Mutational analysis of a minibinder against an AraC-type DNA-binding protein

The target is an AraC-type DNA-binding domain-containing protein from Chromatiaceae, or possibly one domain of it.

Target sequence: MPPHTEERMKQLSSAARTPPYSPAPPPQLNHLPQSRHGTIGAMTARADAIDKHQDRSSRNLAFIDASQAAGAQSWVPIIYRQISPGQFHGRMDIVDFGDLTLVHEQHHQSVNKSGALPPGQCTLSFIDRGHHDARFSQFVIAGEDLAFFQPEQHEFDILMPGGHTNSYARIDQNALIRDLHILDAALADRLGASRSLQSLGTVGKARLERVMHQILTVGKAPGTGRGGADPAGLHAILKEQILLAITASGPWHSGDAPYLHGRRRAWRTARAAREFMEDCLNRGITPGMVDLCAHLHVSERTLRYVFNEQMGCPPATYLRRLRLNGARAELLDPGAATTSVTAVATRWGFLQMGHFSRDYRALFHEKPSLTLARALSV

Starting minibinder sequence: MTKEEFYSFLRELQKVLEARKDGDMDDDLARFMALDILEELEDYVPDFKDDGEIIELFNFLTEEFKNR

Modelled complex:
């Protein structure tokens, strides 16, 4: 390691220990938080997301920004970042039973999603349709549509290609594990102790997909006839079918685990790189590729490999997109001091407004001034 | 992890080490990829302790990795 590289690493490490914010910071909330400011305004006019049915609510939402889709999932701190060029278009269908929520989601642009499940909540997730690789943390999902159990407090990093549809069930984990213990104590112990994504296999996915689609269809057009479905009955059937889908998952009972190829080191490295990028940006510092390599103890070739595998783009490109998404989140949720595109661009380290505007339009297919104007008119 | 999956990782590790030896891959990248594979295998080595063929191959490739 060259001596000046080692010295720069010491400087960056020291900066990481400084209290993150003292003067009126750029909106760290606009950069990291689950878009509670930037997404809520566009969704408050959602027509009939909650109808008259007290025991179940169904919502059918449309989004023109990735942060709106993230904000619609208020139960989980989650961040969406648009990573493919284009005007964002997304939909989300939600059926909420309280202790269990079904979500079906689609968006036209590729999105990097990150967050952590809160204590007590787990998910069963799958891709309904897709021909391109998706990534769930260390796992690549290609040509084999599998269902995944994500335990409470699991930190996830998802790359979802545009045009794919995906679904999940959010479930109270302690209740699920108690019920599983009745059916299969060994499986219940494994899932209850897990801190990482667990595959349920193709059989588990097929069962979950069938029952969830049936219920989502009813919720999408509630009361298709005059008799409307019994919400408590649907809830009970859904919970039973979830248990049956989990226990019918053959891979871990047969000793033949799914052949998902994990890459834990690559995943941890990409995540650490993004966290370092975000920490630097929150301090008003734009890191260089040398800074990243020194912090992560990898070569530039290794860093590029990691980002292509885990993020679908080179590291410099990802950093630029991270800054553009941060700027857009701020433009969508302007504070009293956020009065110009130039002020936002400067805060995110763009020194030339022509370059910022060009890069912003290339990614979002929208002028940054239009983004700000639309946010102010709400 | 199945025996077939373990062998698949070992074949991948072998390809990485051959690429390094032939000069077809950057040394730092090859080291990273090899460690990435070995990290996935380490939890499962005890499951195959009685399979001499698998353990012999694993030990051979691990030694190849270290002989740089």
């Amino acid at each position: 390691m060259p001596p000046h590289t080692e010295e720069r690493m010491k400087q960056l490490s020291s900066a990481a220990r400084t209290p993150p914010y003292s003067p009126a910071p750029p909106p760290q909330l606009n950069h990291l938080p689950q878009s509670r400011h930037g997404t809520i305004g566009a969704m408050t006019a959602r027509a009939d997301a909650i109808d008259k049915h007290q025991d179940r609510s169904s919502r059918n939402l449309a989004f023109i920004d990735a942060s709106q889709a993230a904000g619609a999932q208020s139960w989980v701190p989650i961040i969406y970042r648009q990573i493919s060029p284009g005007q964002f278009h997304g939909r989300m269908d939600i059926v909420d039973f309280g202790d269990l929520t079904l979500v079906h989601e689609q968006h036209h642009q590729s999105v990097n999603k990150s967050g952590a499940l809160p204590p007590g909540q787990c998910t069963l997730s799958f891709i309904d349709r897709g021909h391109h690789d998706a990534r769930f943390s260390q796992f690549v999902i290609a040509g084999e549509d599998l269902a995944f159990f994500q335990p409470e407090q699991h930190e996830f990093d998802i790359l979802m290609p545009g045009g794919h549809t995906n679904s999940y069930a959010r479930i109270d984990q302690n209740a699920l594990i108690r019920d599983l213990h009745i059916l299969d104590a060994a499986l219940a112990d494994r899932l209850g102790a897990s801190r990482s994504l667990q595959s349920l296999g193709t059989v588990g996915k097929a069962r979950l997909e069938r029952v969830m689609h049936q219920i989502l269809t009813v919720g999408k057009a509630p009361g298709t006839g005059r008799g409307g479905a019994d919400p408590a009955g649907l809830h009970a059937i859904l919970k039973e079918q979830i248990l049956l889908a989990i226990t019918a998952s053959g891979p871990w009972h047969s000793g033949d685990a799914p052949y998902l190829h994990g890459r834990r080191r690559a995943w941890r490295t990409a995540r650490a790189a993004r966290e370092f990028m975000e920490d630097c940006l929150n301090r008003g510092i734009t890191p260089g590729m040398v800074d990243l390599c020194a912090h992560l103890h990898v070569s530039e070739r290794t860093l590029r490999y990691v980002f292509n595998e885990q993020m679908g783009c080179p590291p410099a490109t990802y950093l630029r997109r991270l800054r553009l998404n941060g700027a857009r989140a701020e433009l969508l949720d302007p504070g009293a001091a956020t009065t110009s595109v130039t002020a936002v661009a400067t805060r995110w380290g763009f020194l030339q407004m022509g370059h910022f505007s060009r890069d912003y339009r290339a990614l979002f297919h929208e002028k940054p001034s239009l983004t700000l104007a639309r946010a102010l008119s709400v | 992890m199945t025996k077939e999956e373990f062998y698949s990782f070992l074949r991948e590790l072998q390809k990485v080490l051959e690429a390094r030896k032939d000069g077809d891959m950057d040394d730092d990248l090859a080291r990273f990829m090899a460690l990435d594979i070995l990290e996935e295998l380490e939890d499962y080595v005890p499951d195959f302790k009685d399979d001499g063929e698998i353990i012999e191959l694993f030990n051979f490739l691990t030694e190849e990795f270290k002989n740089r």

All structures and outcomes described here are computed predictions, not experimental results.

(1) The first mutant changes the starting binder from E to Q at position 5 and from L to I at position 38. E5, in helix 1, grazes target P258, while L38, in helix 2, has no stable contact. Under these mutations, predicted affinity hardly moves. Q5 brushes target Y259, I38 stays unengaged, and binder F9 comes to rest against target H261. Both substitutions are conservative and peripheral in this pose, which probably explains the tolerance. The starting design remains the template, the best design so far and the parent of the next mutant.

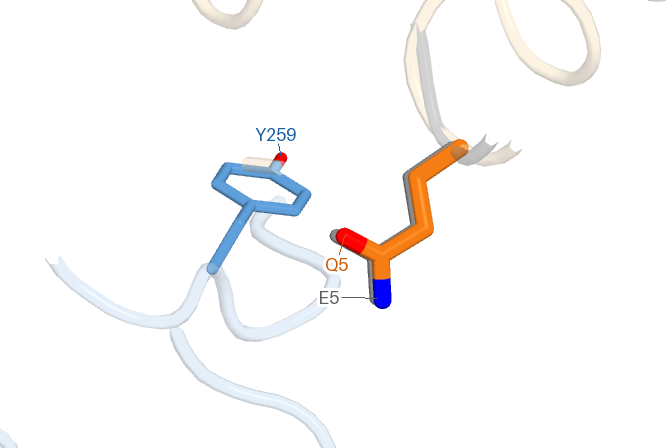
E to Q at position 5 near target Y259, with the old binder laid onto the new pose, the old side chain gray, the new one orange and the target blue. Throughout, dashed lines are the polar contacts of just the one model drawn; the text goes by what most predictions agree on, which may be fewer bonds.

(2) This mutant carries L to F at position 29 and D to P at position 36, both in helix 2. L29 lies against target Y305, and its backbone hydrogen-bonds to target T302. D36 contacts target R263 and R265, forming a salt bridge with the first and a hydrogen bond to the backbone of the second. Swap in both and the design ends up a far weaker predicted binder. No reliable pose emerges. Proline lacks an amide hydrogen and plausibly distorts the helix, although the bulkier F29 could also be responsible. Neither mutation is kept.

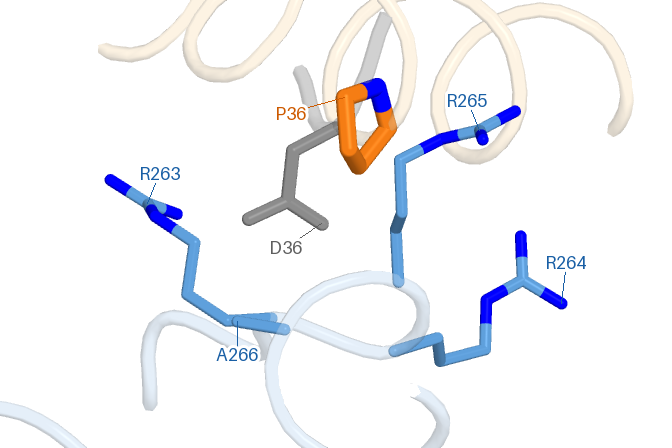
D to P at position 36, laid onto the earlier pose beside target R263, R264, R265 and A266.

(3) E to Q at position 5 returns, now with K to L at position 66 in helix 3. E5 only skims target P258, and K66 has no lasting partner. With this pair, predicted binding improves. The pose shifts, L66 packs against target Q11, and Q5 lightly touches target A257 and P258. Binder L35 and L38 meet target A16 and L12, respectively, and binder R31 hydrogen-bonds to the backbone of target A15. A nonpolar residue at position 66 may help seat the target's N-terminal helix, but neither mutation is tested alone. This mutant becomes the template.

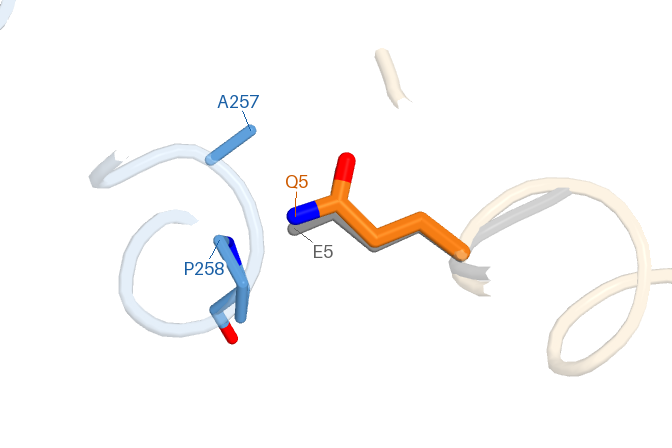
E to Q at position 5 near target A257 and P258, with the old binder laid onto the new pose.

(4) The mutation is I to F at position 55, in helix 3, where isoleucine makes glancing contact with target P2 and T5. With phenylalanine installed, the design is predicted to be a roughly equivalent binder. F55 rests on target T5, and binder N59 and T62 gain hydrogen bonds to target R8. However, binder F58 and N59 lose interactions with target T5, so gains and losses may cancel. The template is unchanged.

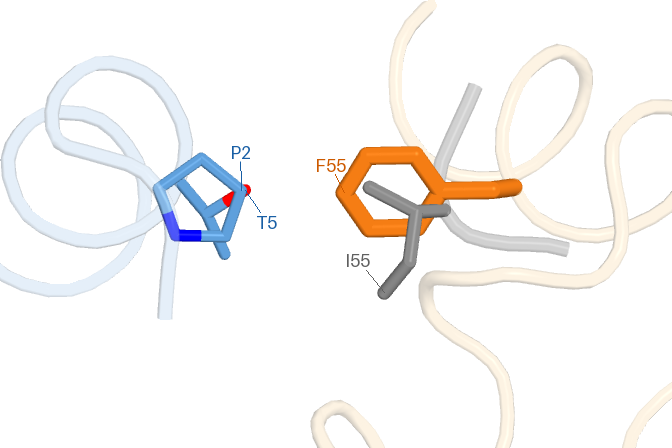
I to F at position 55, with target P2 and T5.

(5) This mutant combines Q to V at position 5 with E to Q at position 39. Q5 grazes target A257 and P258. E39, in helix 2, forms salt bridges with target R265 and R268, and its backbone hydrogen-bonds to target R264. The double mutant loses predicted affinity. V5 has no stable contact, Q39 retains only the backbone bond, and binder D36 loses its salt bridge to target R263. Removing a negative charge from between two arginines is the likely cost, though valine may contribute. Both mutations are dropped.

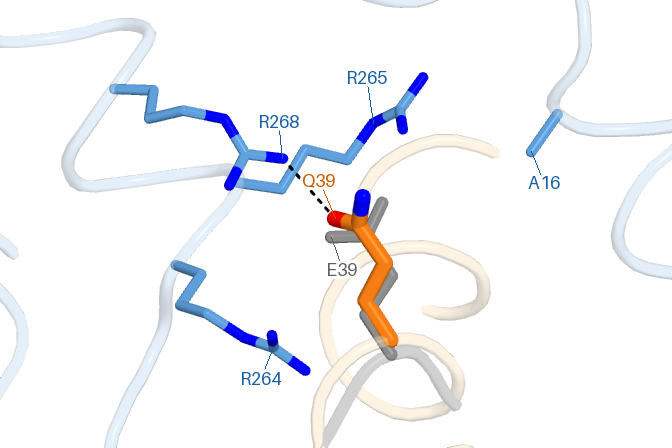
E to Q at position 39, with target A16, R264, R265 and R268.

(6) Consider E to R at position 39, replacing the same partner of target R265 and R268. Relative to the template, predicted affinity is sharply lowered. The binder can no longer be placed with confidence. A positive side chain would presumably repel these arginines, and together with mutant 5 this suggests a need for negative charge here. The template keeps E39.

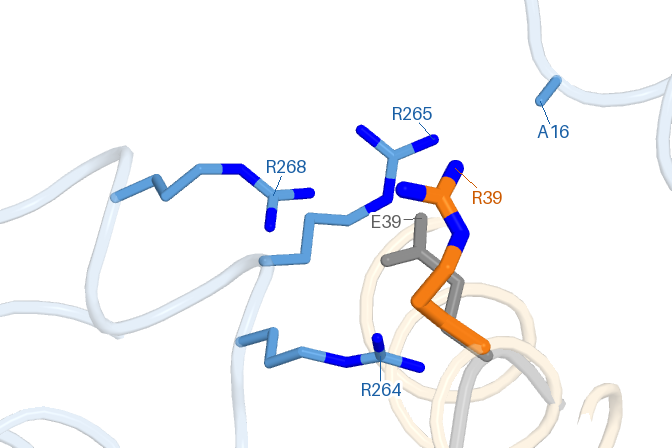
E to R at position 39, with target A16, R264, R265 and R268.

(7) The mutation is K to R at position 49, a loop site that just reaches target M1 and P2. Under this change, computed affinity stays about level. R49 lies more fully against target M1, but a charge-preserving exchange at the edge of the interface probably adds little. It is not carried forward.

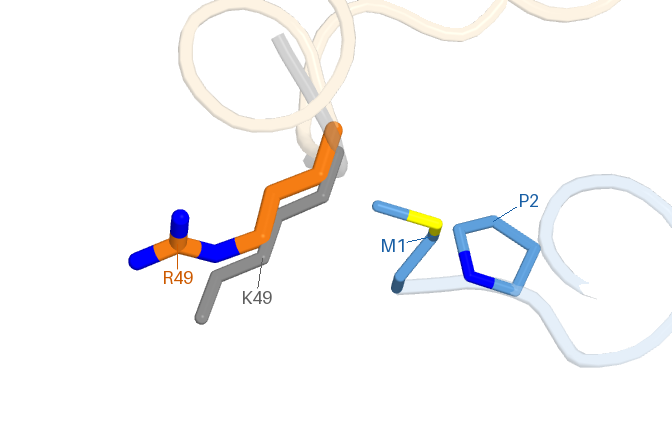
K to R at position 49, with target M1 and P2.

(8) This mutant has D to Y at position 26, in the loop before helix 2, where aspartate sits against target R301. Swap in tyrosine and the design ends up a weaker binder in the prediction. Y26 finds no steady partner, and the pose shifts. New contacts form with target L12 and L260, but binder E12 loses its salt bridge to target R263, and binder R31 and L35 lose their interactions with target A15 and A16. A small acid likely suits the neighborhood of target R301 better than a bulky ring. D26 is retained.

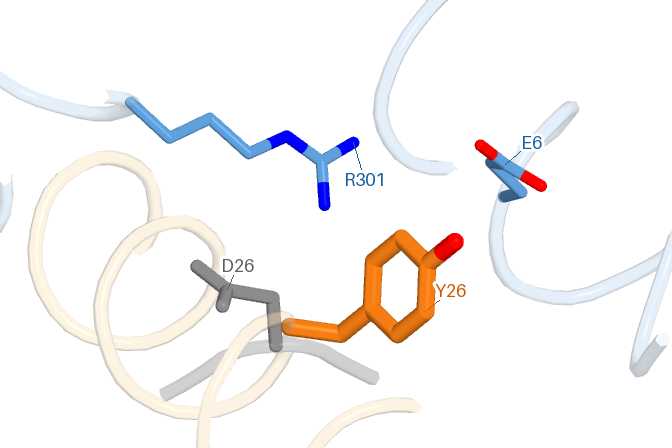
D to Y at position 26, with target E6 and R301 and the old binder laid onto the new pose.

(9) The mutation is F to Y at position 9, in helix 1, where phenylalanine brushes target H261, G262 and R263. With tyrosine, predicted binding holds about steady. Y9 packs against target H261 and hydrogen-bonds to the backbone of target G262. Meanwhile, the bond between the backbone of binder L29 and target T302 disappears, perhaps offsetting the gain. The template keeps F9.

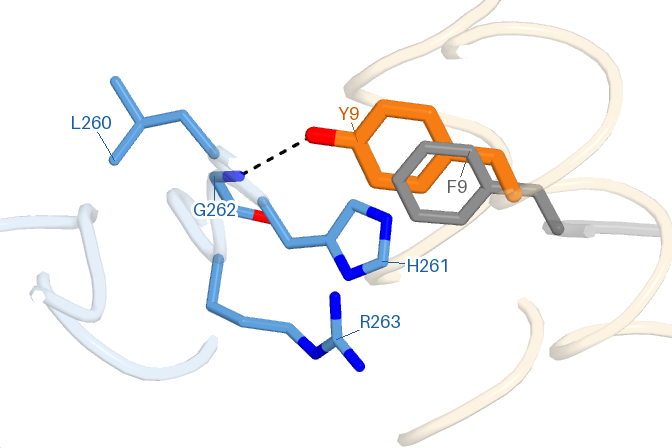
F to Y at position 9, with target L260, H261, G262 and R263.

(10) This mutant has D to Q at position 36. D36 lies against target R263 and R265, pairs with the charge of R263, and hydrogen-bonds to the target backbone at R265 and A266. With glutamine installed, the design is expected to be a superior binder. Q36 keeps the packing and the A266 bond, gives up the salt bridge and the R265 bond, and gains a hydrogen bond to target Y305. The longer side chain appears to connect two segments of the target, which may outweigh the lost charge pairing. This mutant becomes the template.

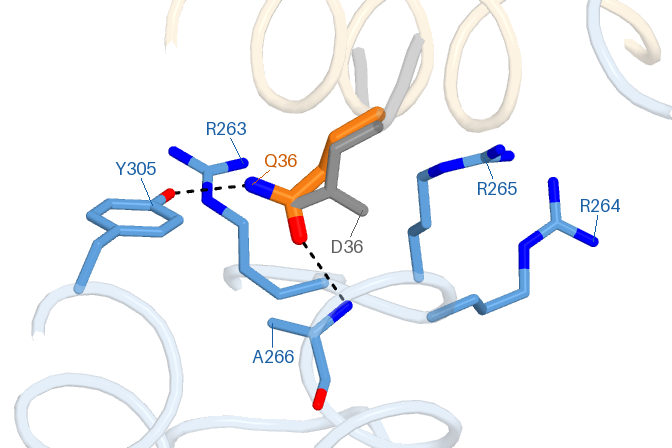
D to Q at position 36, with target R263, R264, R265, A266 and Y305.

(11) The mutation is E to W at position 40, in helix 2. E40 contacts target G262 and R264, holding the latter by a salt bridge and a hydrogen bond to its backbone. The tryptophan mutant loses modelled affinity. W40 rests on target H261 instead, the pose shifts, and the salt bridge from binder E12 to target R263 is lost. The large neutral ring probably cannot replace the polar hold on target R264. E40 stays.

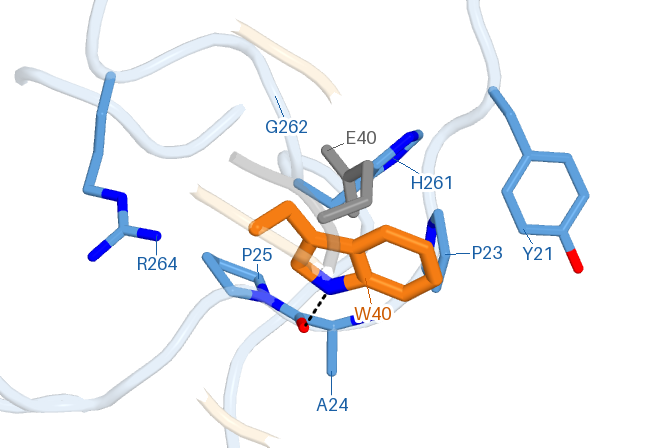
E to W at position 40, with the old binder laid onto the new pose and target residues including Y21, H261, G262 and R264.

(12) Consider again F to Y at position 9, where the template's phenylalanine now lies against target Y259. Relative to the template, predicted affinity is raised. Y9 engages target H261 and the G262 backbone as before. This time binder E4 also meets target P258, Q5 hydrogen-bonds to the backbone of target L260, and binder S8 bonds to target H261, although binder D43 loses its salt bridge to target R264. Only Q36 distinguishes this mutant from mutant 9, so it may allow helix 1 to settle more fully along the target loop. Y9 joins the template.

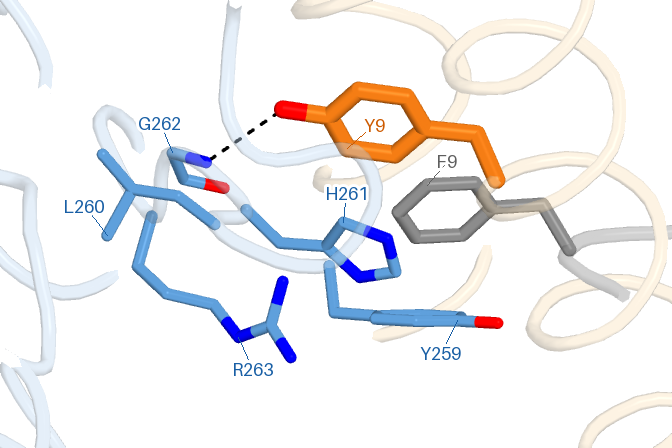
F to Y at position 9, with target Y259, L260, H261, G262 and R263.

(13) This mutant pairs L to M at position 29 with Q to E at position 36. L29 contacts target T302 and Y305, while Q36 touches target R263 and R265 and hydrogen-bonds to target A266 and Y305. Under these mutations, predicted affinity moves steeply downward. M29 lies against target R301 and Y305 but leaves T302, and binder D26 loses target S299 and R301. E36 keeps the glutamine's contacts and adds a salt bridge to target R263, so its contacts do not explain the drop. Loosening at the start of helix 2 may contribute, but the two mutations are not separated. Neither is kept.

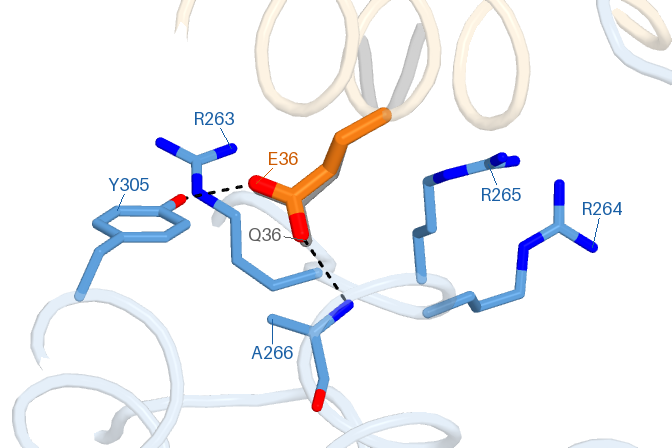
Q to E at position 36, with target R263, R264, R265, A266 and Y305.

The best design is mutant 12, which carries Q5, Y9, Q36 and L66. Its interface is confidently modelled, and it is predicted to bind far better than the starting design.

Final sequence: MTKEQFYSYLRELQKVLEARKDGDMDDDLARFMALQILEELEDYVPDFKDDGEIIELFNFLTEEFLNR

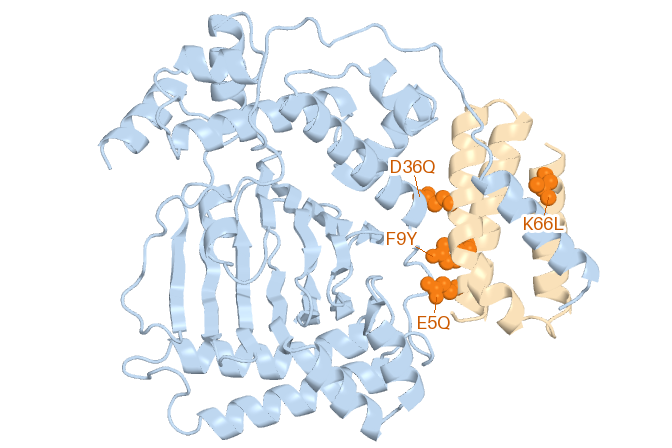
The final complex, with the target pale blue, the binder pale orange and side chains that differ from the start as orange spheres.

The predictions favor a binder whose helix 2 brings acids to the target's arginine-rich stretch, with E39 facing target R265 and R268 and E40 facing target R264. Binder E12 adds a salt bridge to target R263. Position 36, however, does best with neutral glutamine, which reaches target Y305. Binder L29, F32 and M33 supply hydrophobic packing around that tyrosine, and the small acids D26 and D28 hydrogen-bond to target S299. Positions 12, 28, 32 and 33 are never mutated, so their roles rest on modelled contacts alone.

On the flanks, the predictions favor tyrosine at position 9 when Q36 is present, and nonpolar side chains such as binder L35, L38 and L66 against the target's N-terminal helix. They disfavor positive charge at position 39 and large aromatics at positions 26 and 40. Neutralizing position 39, replacing L29, and placing proline or glutamate at position 36 also look unfavorable, although that evidence comes only from double mutants.